An antibody Fv against a bacterial antibiotic biosynthesis monooxygenase

The target is a bacterial antibiotic biosynthesis monooxygenase with the sequence: MTEPRLVIWVEFTLQPGTREQFLDSVKRNAASSVQGEPGCRRFDVMVPQDGEDTVNLYEIYDDEAAFQAHLQTPHFAKFKSTVTEMILDQKIARLNVWENV

The starting design is an antibody Fv with the sequence: VH: DVQLQESGPSLVKPSQTLSLTCSVTGDSITRAPWSWIRKFPGNRLEYMGYVFASGRTVYNPSLKSRISITRDTSKNQYYLDLNSVTTEDTATYYCANRVLKYWGQGTLVTVSA VL: DIVLTQSPATLSVTPGNSVSLSCRASQSVFGLLHWYQQKSHESPRLLIKAASTLLSGIPSRFSGSGSGTDFTLSINSVETEDFGMYFCQQFLSNPYTFGGGTKLEIK

Predicted complex (target, then binder):
Amino acid sequence: MTEPRLVIWVEFTLQPGTREQFLDSVKRNAASSVQGEPGCRRFDVMVPQDGEDTVNLYEIYDDEAAFQAHLQTPHFAKFKSTVTEMILDQKIARLNVWENV
Amino acid sequence: DVQLQESGPSLVKPSQTLSLTCSVTGDSITRAPWSWIRKFPGNRLEYMGYVFASGRTVYNPSLKSRISITRDTSKNQYYLDLNSVTTEDTATYYCANRVLKYWGQGTLVTVSA
Amino acid sequence: DIVLTQSPATLSVTPGNSVSLSCRASQSVFGLLHWYQQKSHESPRLLIKAASTLLSGIPSRFSGSGSGTDFTLSINSVETEDFGMYFCQQFLSNPYTFGGGTKLEIK
Repeated sequence: MTEPRLVIWVEFTLQPGTREQFLDSVKRNAASSVQGEPGCRRFDVMVPQDGEDTVNLYEIYDDEAAFQAHLQTPHFAKFKSTVTEMILDQKIARLNVWENV
Repeated sequence: DVQLQESGPSLVKPSQTLSLTCSVTGDSITRAPWSWIRKFPGNRLEYMGYVFASGRTVYNPSLKSRISITRDTSKNQYYLDLNSVTTEDTATYYCANRVLKYWGQGTLVTVSA
Repeated sequence: DIVLTQSPATLSVTPGNSVSLSCRASQSVFGLLHWYQQKSHESPRLLIKAASTLLSGIPSRFSGSGSGTDFTLSINSVETEDFGMYFCQQFLSNPYTFGGGTKLEIK
């Protein structure tokens, strides 16, 4: 009896010139999430090959409750405080894992 | 030098849509997320929602069925529509950037028959 | 929703004295709390962001402290232009809620 794991897909569009600082902050949030959150299975930080001033995140949690727990962590709060003024746009999608091959 | 100015009617009848405009000067509205806040009689403030540079929105869940925030980048304006108003929507409405550093002067909207 | 409780509701002070205003959150907001001043017939003004960072142009007699659930705005040697309403606001999670405010008035 297992529920499908939750994927959080995030697309950020950033103020020009802030991507390096954003990446530095989000990589710390990613590392702390995987190391310190029992419900965070994966947290990849990606840069689109064609994009300027964009960053994508691929996050896997046990379920919605695990994702909500992530949003209540000190490392997420620190990340948010650091980067909020850099963000021009943010898209979040929730997906269920259909097949893990 | 970013300046914001609210405009719209000061009186709206119950069940109608409250519609306000925020005119932004000194920067392009495509360079920041922009928000609407209101202050009720008795000094209670409510963050109503904001719109991203792309036009995507985030709303206070208490308003989600009634609120719409839109924009017109060619006029450098963004808008609030609040549907089905009641006298409880009487408040001073402010436009501001998302982090609430820059505020408009505020406009009082009274909802009364 | 995260509830912010400000106390006292009203604080009477003689200019020249120092005051502290309290904001308590119903759950930890870590350091994600702002302080605003609003004088009569004016828009709110951001004084302090992220609990303790004083904005440029705000007098140094203002300071903020605290983390988690308990936050304090301090005004050292209150001046007559400081009277008005003070609000705290969390930005941890939507909806970004405000406290009920503290009115600072002349004694």

Numbering runs sequentially along each chain, not by an antibody scheme. All structures and binding outcomes here are computed, not measured.

The Fv sits across a helical stretch of the target and the strand that follows it. Heavy-chain CDR-H2 lies along target Leu88 to Lys91, where heavy-chain Ala53 makes a backbone hydrogen bond with Leu88 and heavy-chain Arg56 forms a salt bridge with Asp89. The light chain covers target Gln72 to Glu85, with CDR-L3 offering three hydrogen bonds to Lys80.

The first mutant carries the light-chain swap L32A, replacing a CDR-L1 leucine that rests on target Ala77 and Ser81. In the prediction, the swap seems to hurt binding badly. No reliable pose emerges, perhaps because a lone methyl group cannot fill the space against the helix.

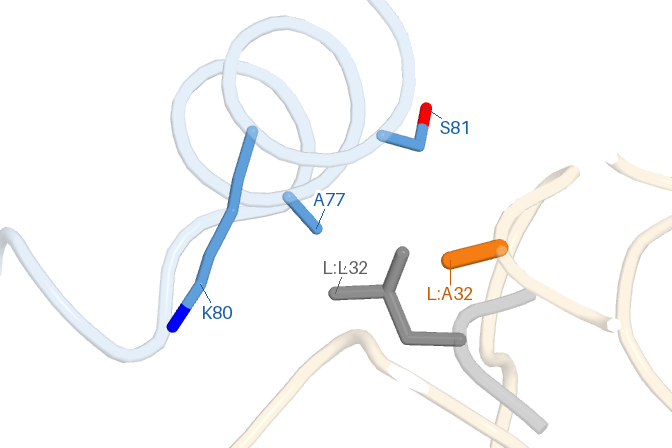
Light-chain L32A beside target Ala77, Lys80 and Ser81, with the old side chain gray, the new one orange and target residues blue. Each close-up shows one of several predicted models, with close polar atoms joined by dashes; only those that persist from model to model count as bonds in the text.

Heavy-chain F52D replaces a ring that lies against target Asp89 and Gln90. Carrying it, the binder is predicted to be severely impaired relative to the starting design. Its placement becomes uncertain. The swap removes a flat packing surface and brings a negative charge near Asp89, and either could be costly.

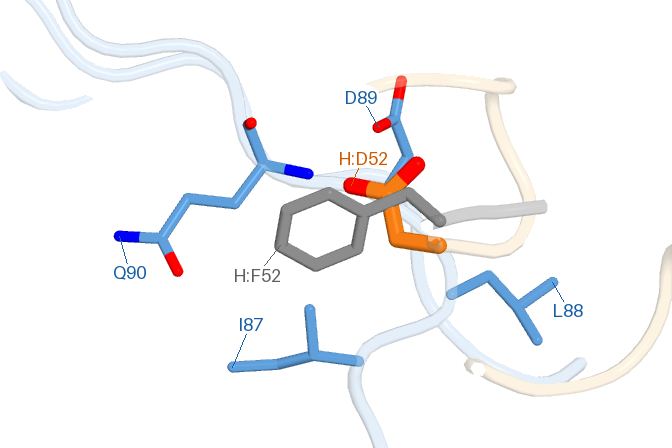
Heavy-chain F52D, laid onto the earlier pose, with target Ile87 to Gln90.

Heavy-chain F52W+R98Y changes the same phenylalanine along with a CDR-H3 arginine that only grazes target Thr84 and Ile87. Introducing the pair raises predicted affinity, and this mutant becomes the working design. The tryptophan spans target Ile87 through Gln90, the tyrosine rests on Thr84, and light-chain Leu92 gains contact with target Ala77. Broader packing is a likely cause, though this mutant cannot divide the credit between the swaps.

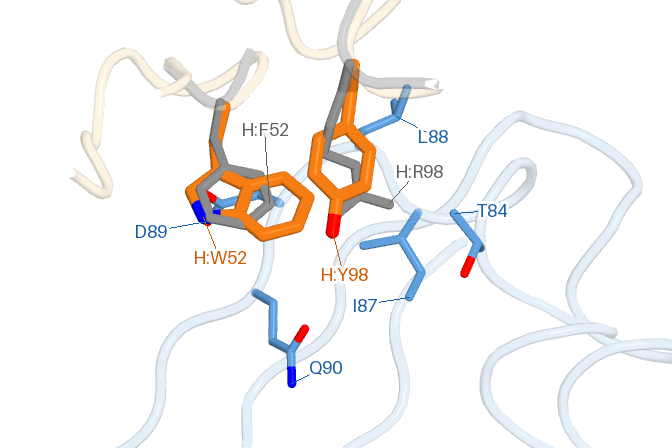
Heavy-chain F52W+R98Y with target Thr84 and Ile87 to Gln90.

The next mutant is heavy-chain S54N + light-chain L32N. The serine touches and hydrogen-bonds to target Asp89, while the leucine now contacts target Ala77, Lys80 and Ser81. The computed verdict is strongly destabilizing for binding, and no dependable pose is found. Asparagine may be too long for the first site or too polar for the second.

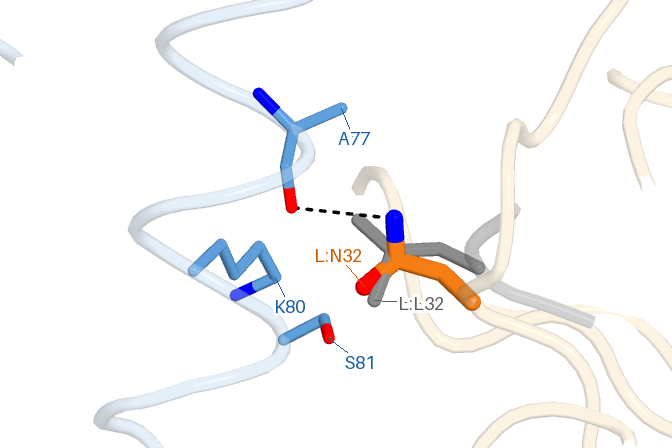
Light-chain L32N with target Ala77, Lys80 and Ser81.

Heavy-chain W52K replaces the indole covering target Ile87 to Gln90. Against the working design, predicted binding is far weaker, and the model cannot place the binder with confidence. Lysine could in principle pair with Asp89, but a thin, flexible chain is probably a poor substitute for a broad ring.

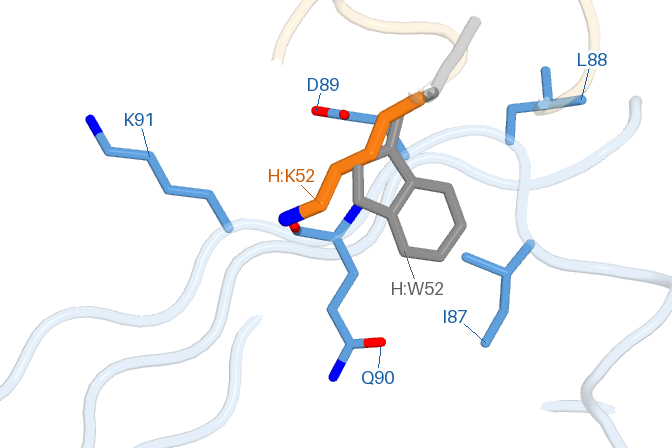
Heavy-chain W52K, laid onto the earlier pose, with target Ile87 to Lys91.

Heavy-chain S54W alters the serine that hydrogen-bonds to target Asp89. With this change, modelled affinity falls sharply. The tryptophan touches target Thr13 and Asp89, but the hydrogen bond is gone, as is the salt bridge from heavy-chain Arg56. The added bulk appears to disrupt the polar contacts around Asp89.

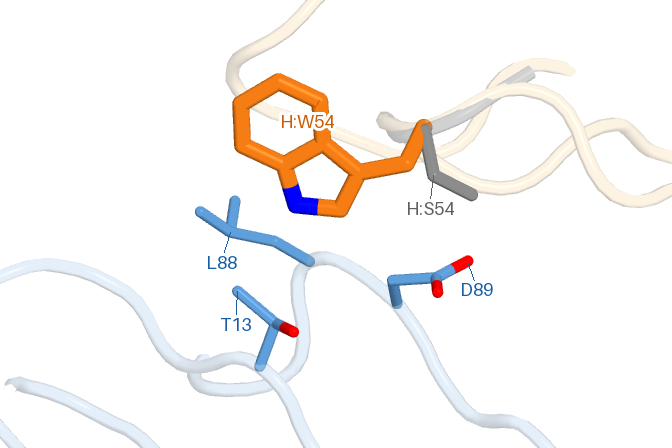
Heavy-chain S54W with target Thr13, Leu88 and Asp89.

Heavy-chain W52V again exchanges the tryptophan lying along target Ile87 to Gln90. The swap seems to hurt predicted binding greatly and leaves no trustworthy pose. Valine is nonpolar but short, which suggests that this site needs area as well as hydrophobicity.

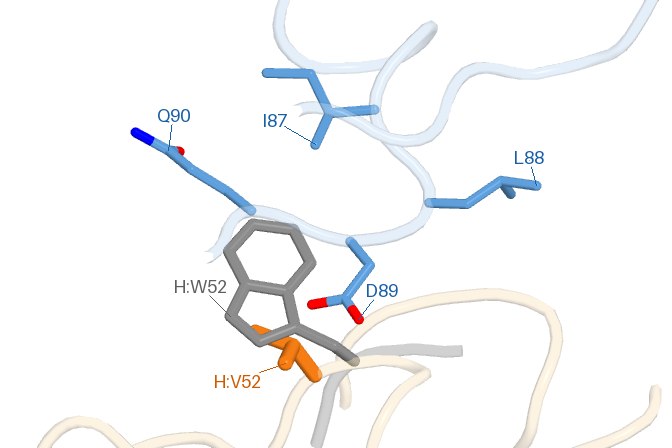
Heavy-chain W52V with target Ile87 to Gln90.

Light-chain S93Y replaces a CDR-L3 serine that just brushes target Lys80. Carrying it, the binder is improved in predicted binding, and the swap joins the working design. The tyrosine lies against target Leu71 and hydrogen-bonds to its backbone. This new anchor apparently outweighs two losses: light-chain Gln27 no longer bonds to target Gln72, and light-chain Leu32 leaves target Ala77.

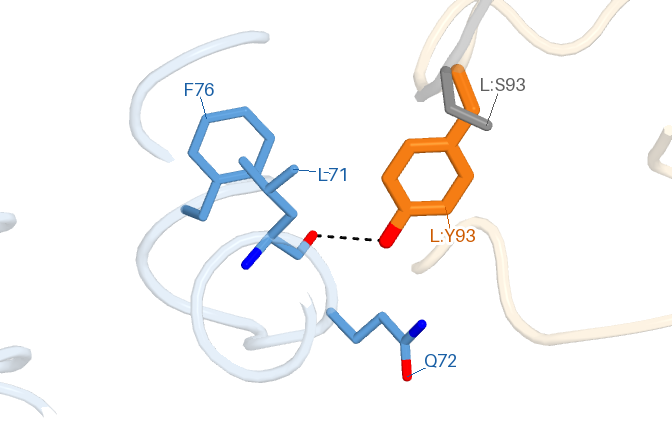
Light-chain S93Y with target Leu71, Gln72 and Phe76.

Light-chain F30L+L92I changes a phenylalanine covering target Gln72, Thr73, Pro74 and Ala77, and a leucine that touches target Phe76 and Ala77 while its backbone bonds to Lys80. Introducing both lowers expected affinity considerably. The new leucine misses Pro74, and the isoleucine misses Ala77, although light-chain Leu32 regains it. Even conservative swaps seem to loosen this fit, but their separate costs are unknown.

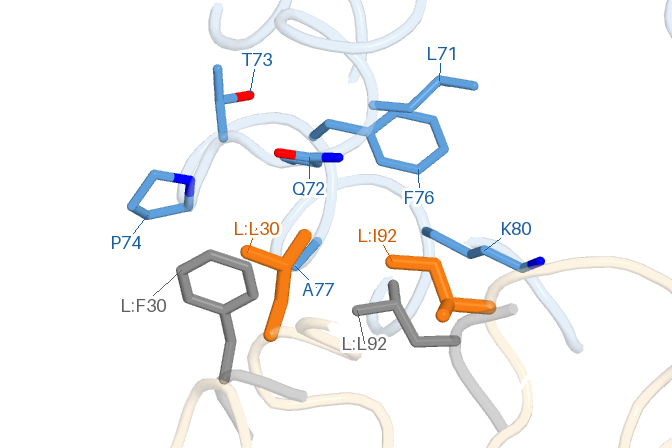
Light-chain F30L+L92I with target Gln72 to Pro74, Phe76, Ala77 and Lys80.

Light-chain G31E adds a side chain at a position with no lasting target contact. The computed verdict is roughly neutral, and the swap is not kept. The glutamate touches target Ser81 but forms no salt bridge, so it probably adds little.

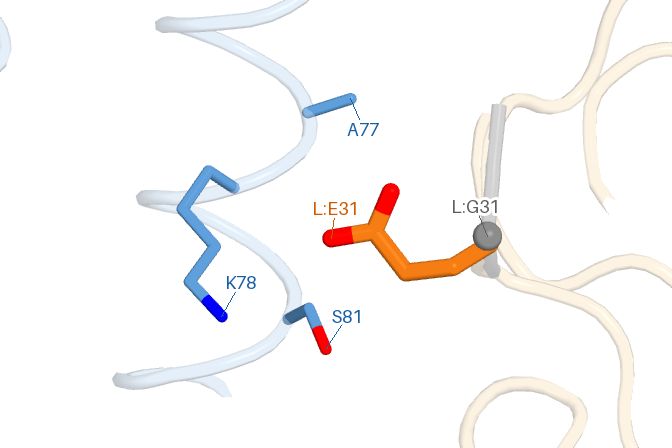
Light-chain G31E with target Ala77, Lys78 and Ser81.

Heavy-chain W52F returns the tryptophan over target Ile87 to Gln90 to its original phenylalanine, leaving heavy-chain Tyr98 in place. Compared with the working design, predicted binding is weaker. The smaller ring keeps Asp89 and Gln90 but loses Ile87 and Leu88, and a regained backbone hydrogen bond from heavy-chain Arg31 to target Gln15 does not compensate. This single swap shows that tryptophan contributes in its own right, probably through its greater reach.

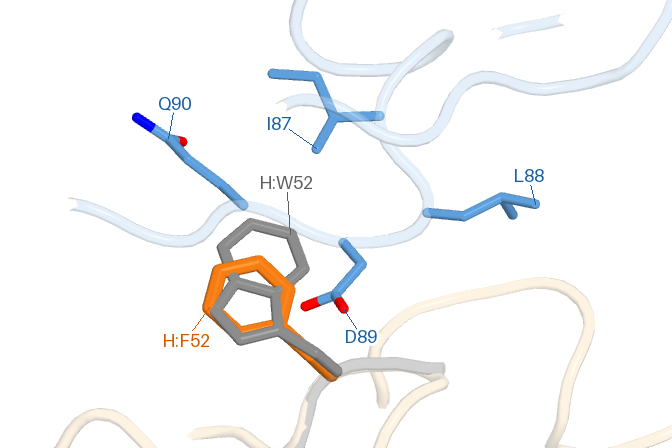
Heavy-chain W52F with target Ile87 to Gln90.

Light-chain F30E+K49S replaces the ring over target Gln72 to Pro74 and Ala77, together with a framework lysine salt-bridged to target Glu85. So modified, the binder drops steeply in modelled affinity. The glutamate keeps only Pro74 and Ala77, and the serine makes no consistent contact. Lost packing, the lost charge pair or both could be responsible.

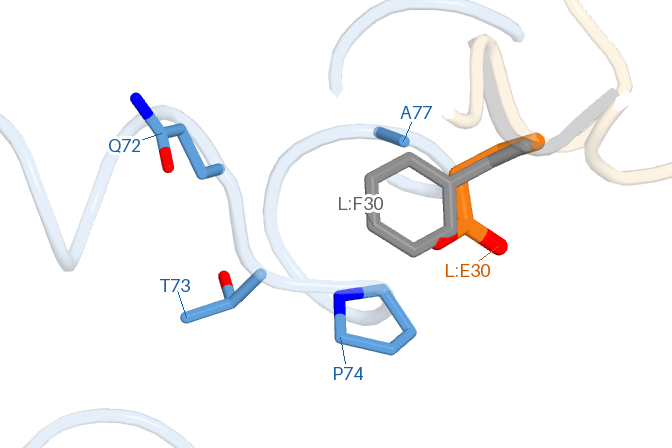
Light-chain F30E with target Gln72, Thr73, Pro74 and Ala77.

Heavy-chain A32P changes a CDR-H1 alanine that scarcely reaches target Leu88. The swap seems to hurt computed binding severely. Proline itself makes only glancing contact, but heavy-chain Ala53 and Ser54 lose their packing and heavy-chain Arg56 loses its salt bridge. The rigid residue may reshape CDR-H1 and push neighbouring CDR-H2 out of position.

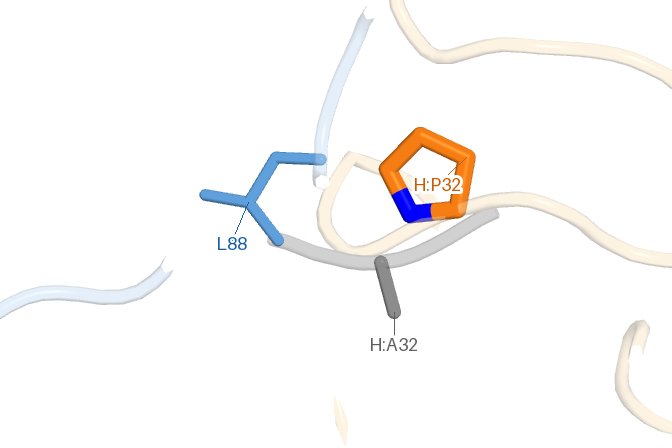
Heavy-chain A32P beside target Leu88.

Light-chain Y96D replaces a tyrosine hydrogen-bonded to target Lys80. Carrying it, the binder is predicted to be much impaired. The aspartate finds no stable partner, the pose shifts, and contacts with target Gln72, Thr84 and Asp89 are lost. Although its charge complements lysine, aspartate is probably too short to reach it.

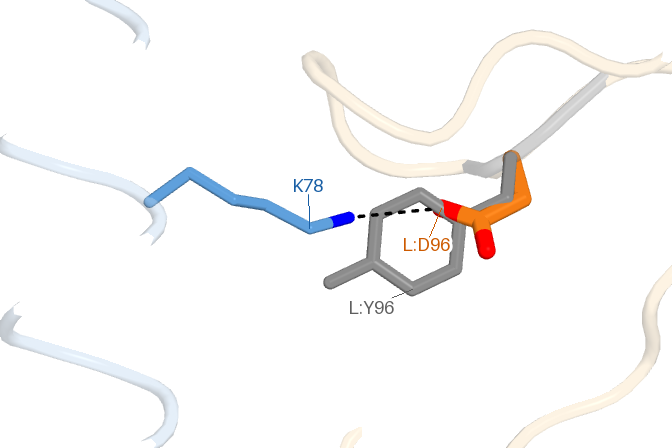
Light-chain Y96D, with the old binder laid onto the new pose, and target Lys78.

Light-chain L32V shortens the leucine that now rests on target Lys80 and Ser81. Introducing it raises predicted affinity, and the swap is kept. Valine touches Ala77 and Ser81, while light-chain Leu92 gains packing against Lys80. It plausibly fills space that alanine cannot, while crowding the helix less than leucine does.

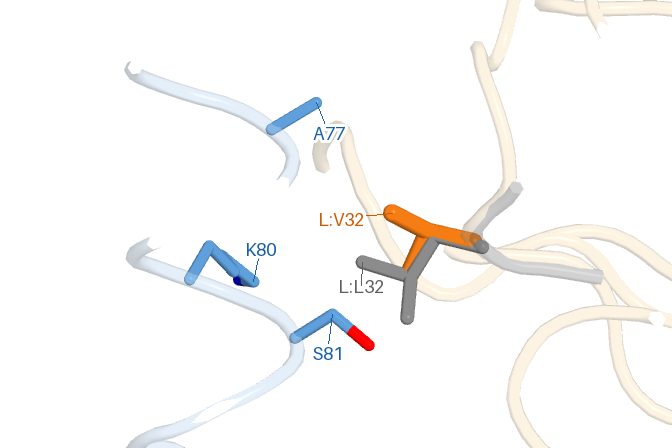
Light-chain L32V with target Ala77, Lys80 and Ser81.

The best design overall combines heavy-chain F52W+R98Y with light-chain L32V+S93Y. It has a confidently modelled interface and is predicted to bind far better than the start. Its sequence is: VH: DVQLQESGPSLVKPSQTLSLTCSVTGDSITRAPWSWIRKFPGNRLEYMGYVWASGRTVYNPSLKSRISITRDTSKNQYYLDLNSVTTEDTATYYCANYVLKYWGQGTLVTVSA VL: DIVLTQSPATLSVTPGNSVSLSCRASQSVFGVLHWYQQKSHESPRLLIKAASTLLSGIPSRFSGSGSGTDFTLSINSVETEDFGMYFCQQFLYNPYTFGGGTKLEIK

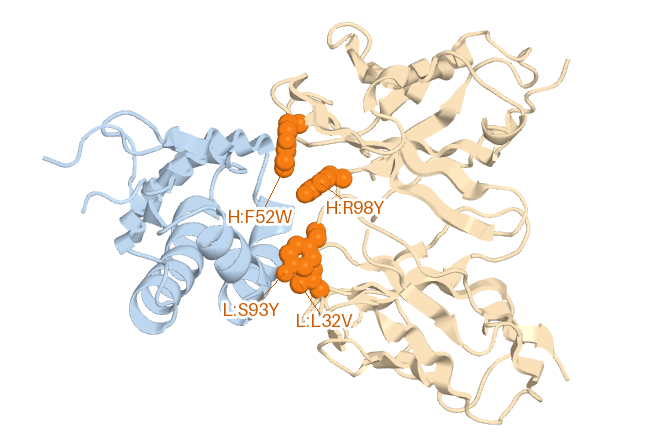
The whole final complex, with the target pale blue, the binder pale orange and side chains that differ from the start as orange spheres.

Along the target strand, the predictions favor a large aromatic residue at heavy-chain 52, with tryptophan ahead of phenylalanine, and a small hydrogen-bonding serine at heavy-chain 54 that lets heavy-chain Arg56 pair with target Asp89. Along the helical stretch, they favor compact, nonpolar valine at light-chain 32, tyrosine at light-chain 93 reaching target Leu71, and tyrosine at light-chain 96 bonding to target Lys80. Heavy-chain Tyr98 and light-chain Phe30, Lys49 and Leu92 are reasonable to keep, though they were changed only in pairs. The predictions argue against small or charged residues at heavy-chain 52, bulk at heavy-chain 54, proline at heavy-chain 32, alanine at light-chain 32 and aspartate at light-chain 96.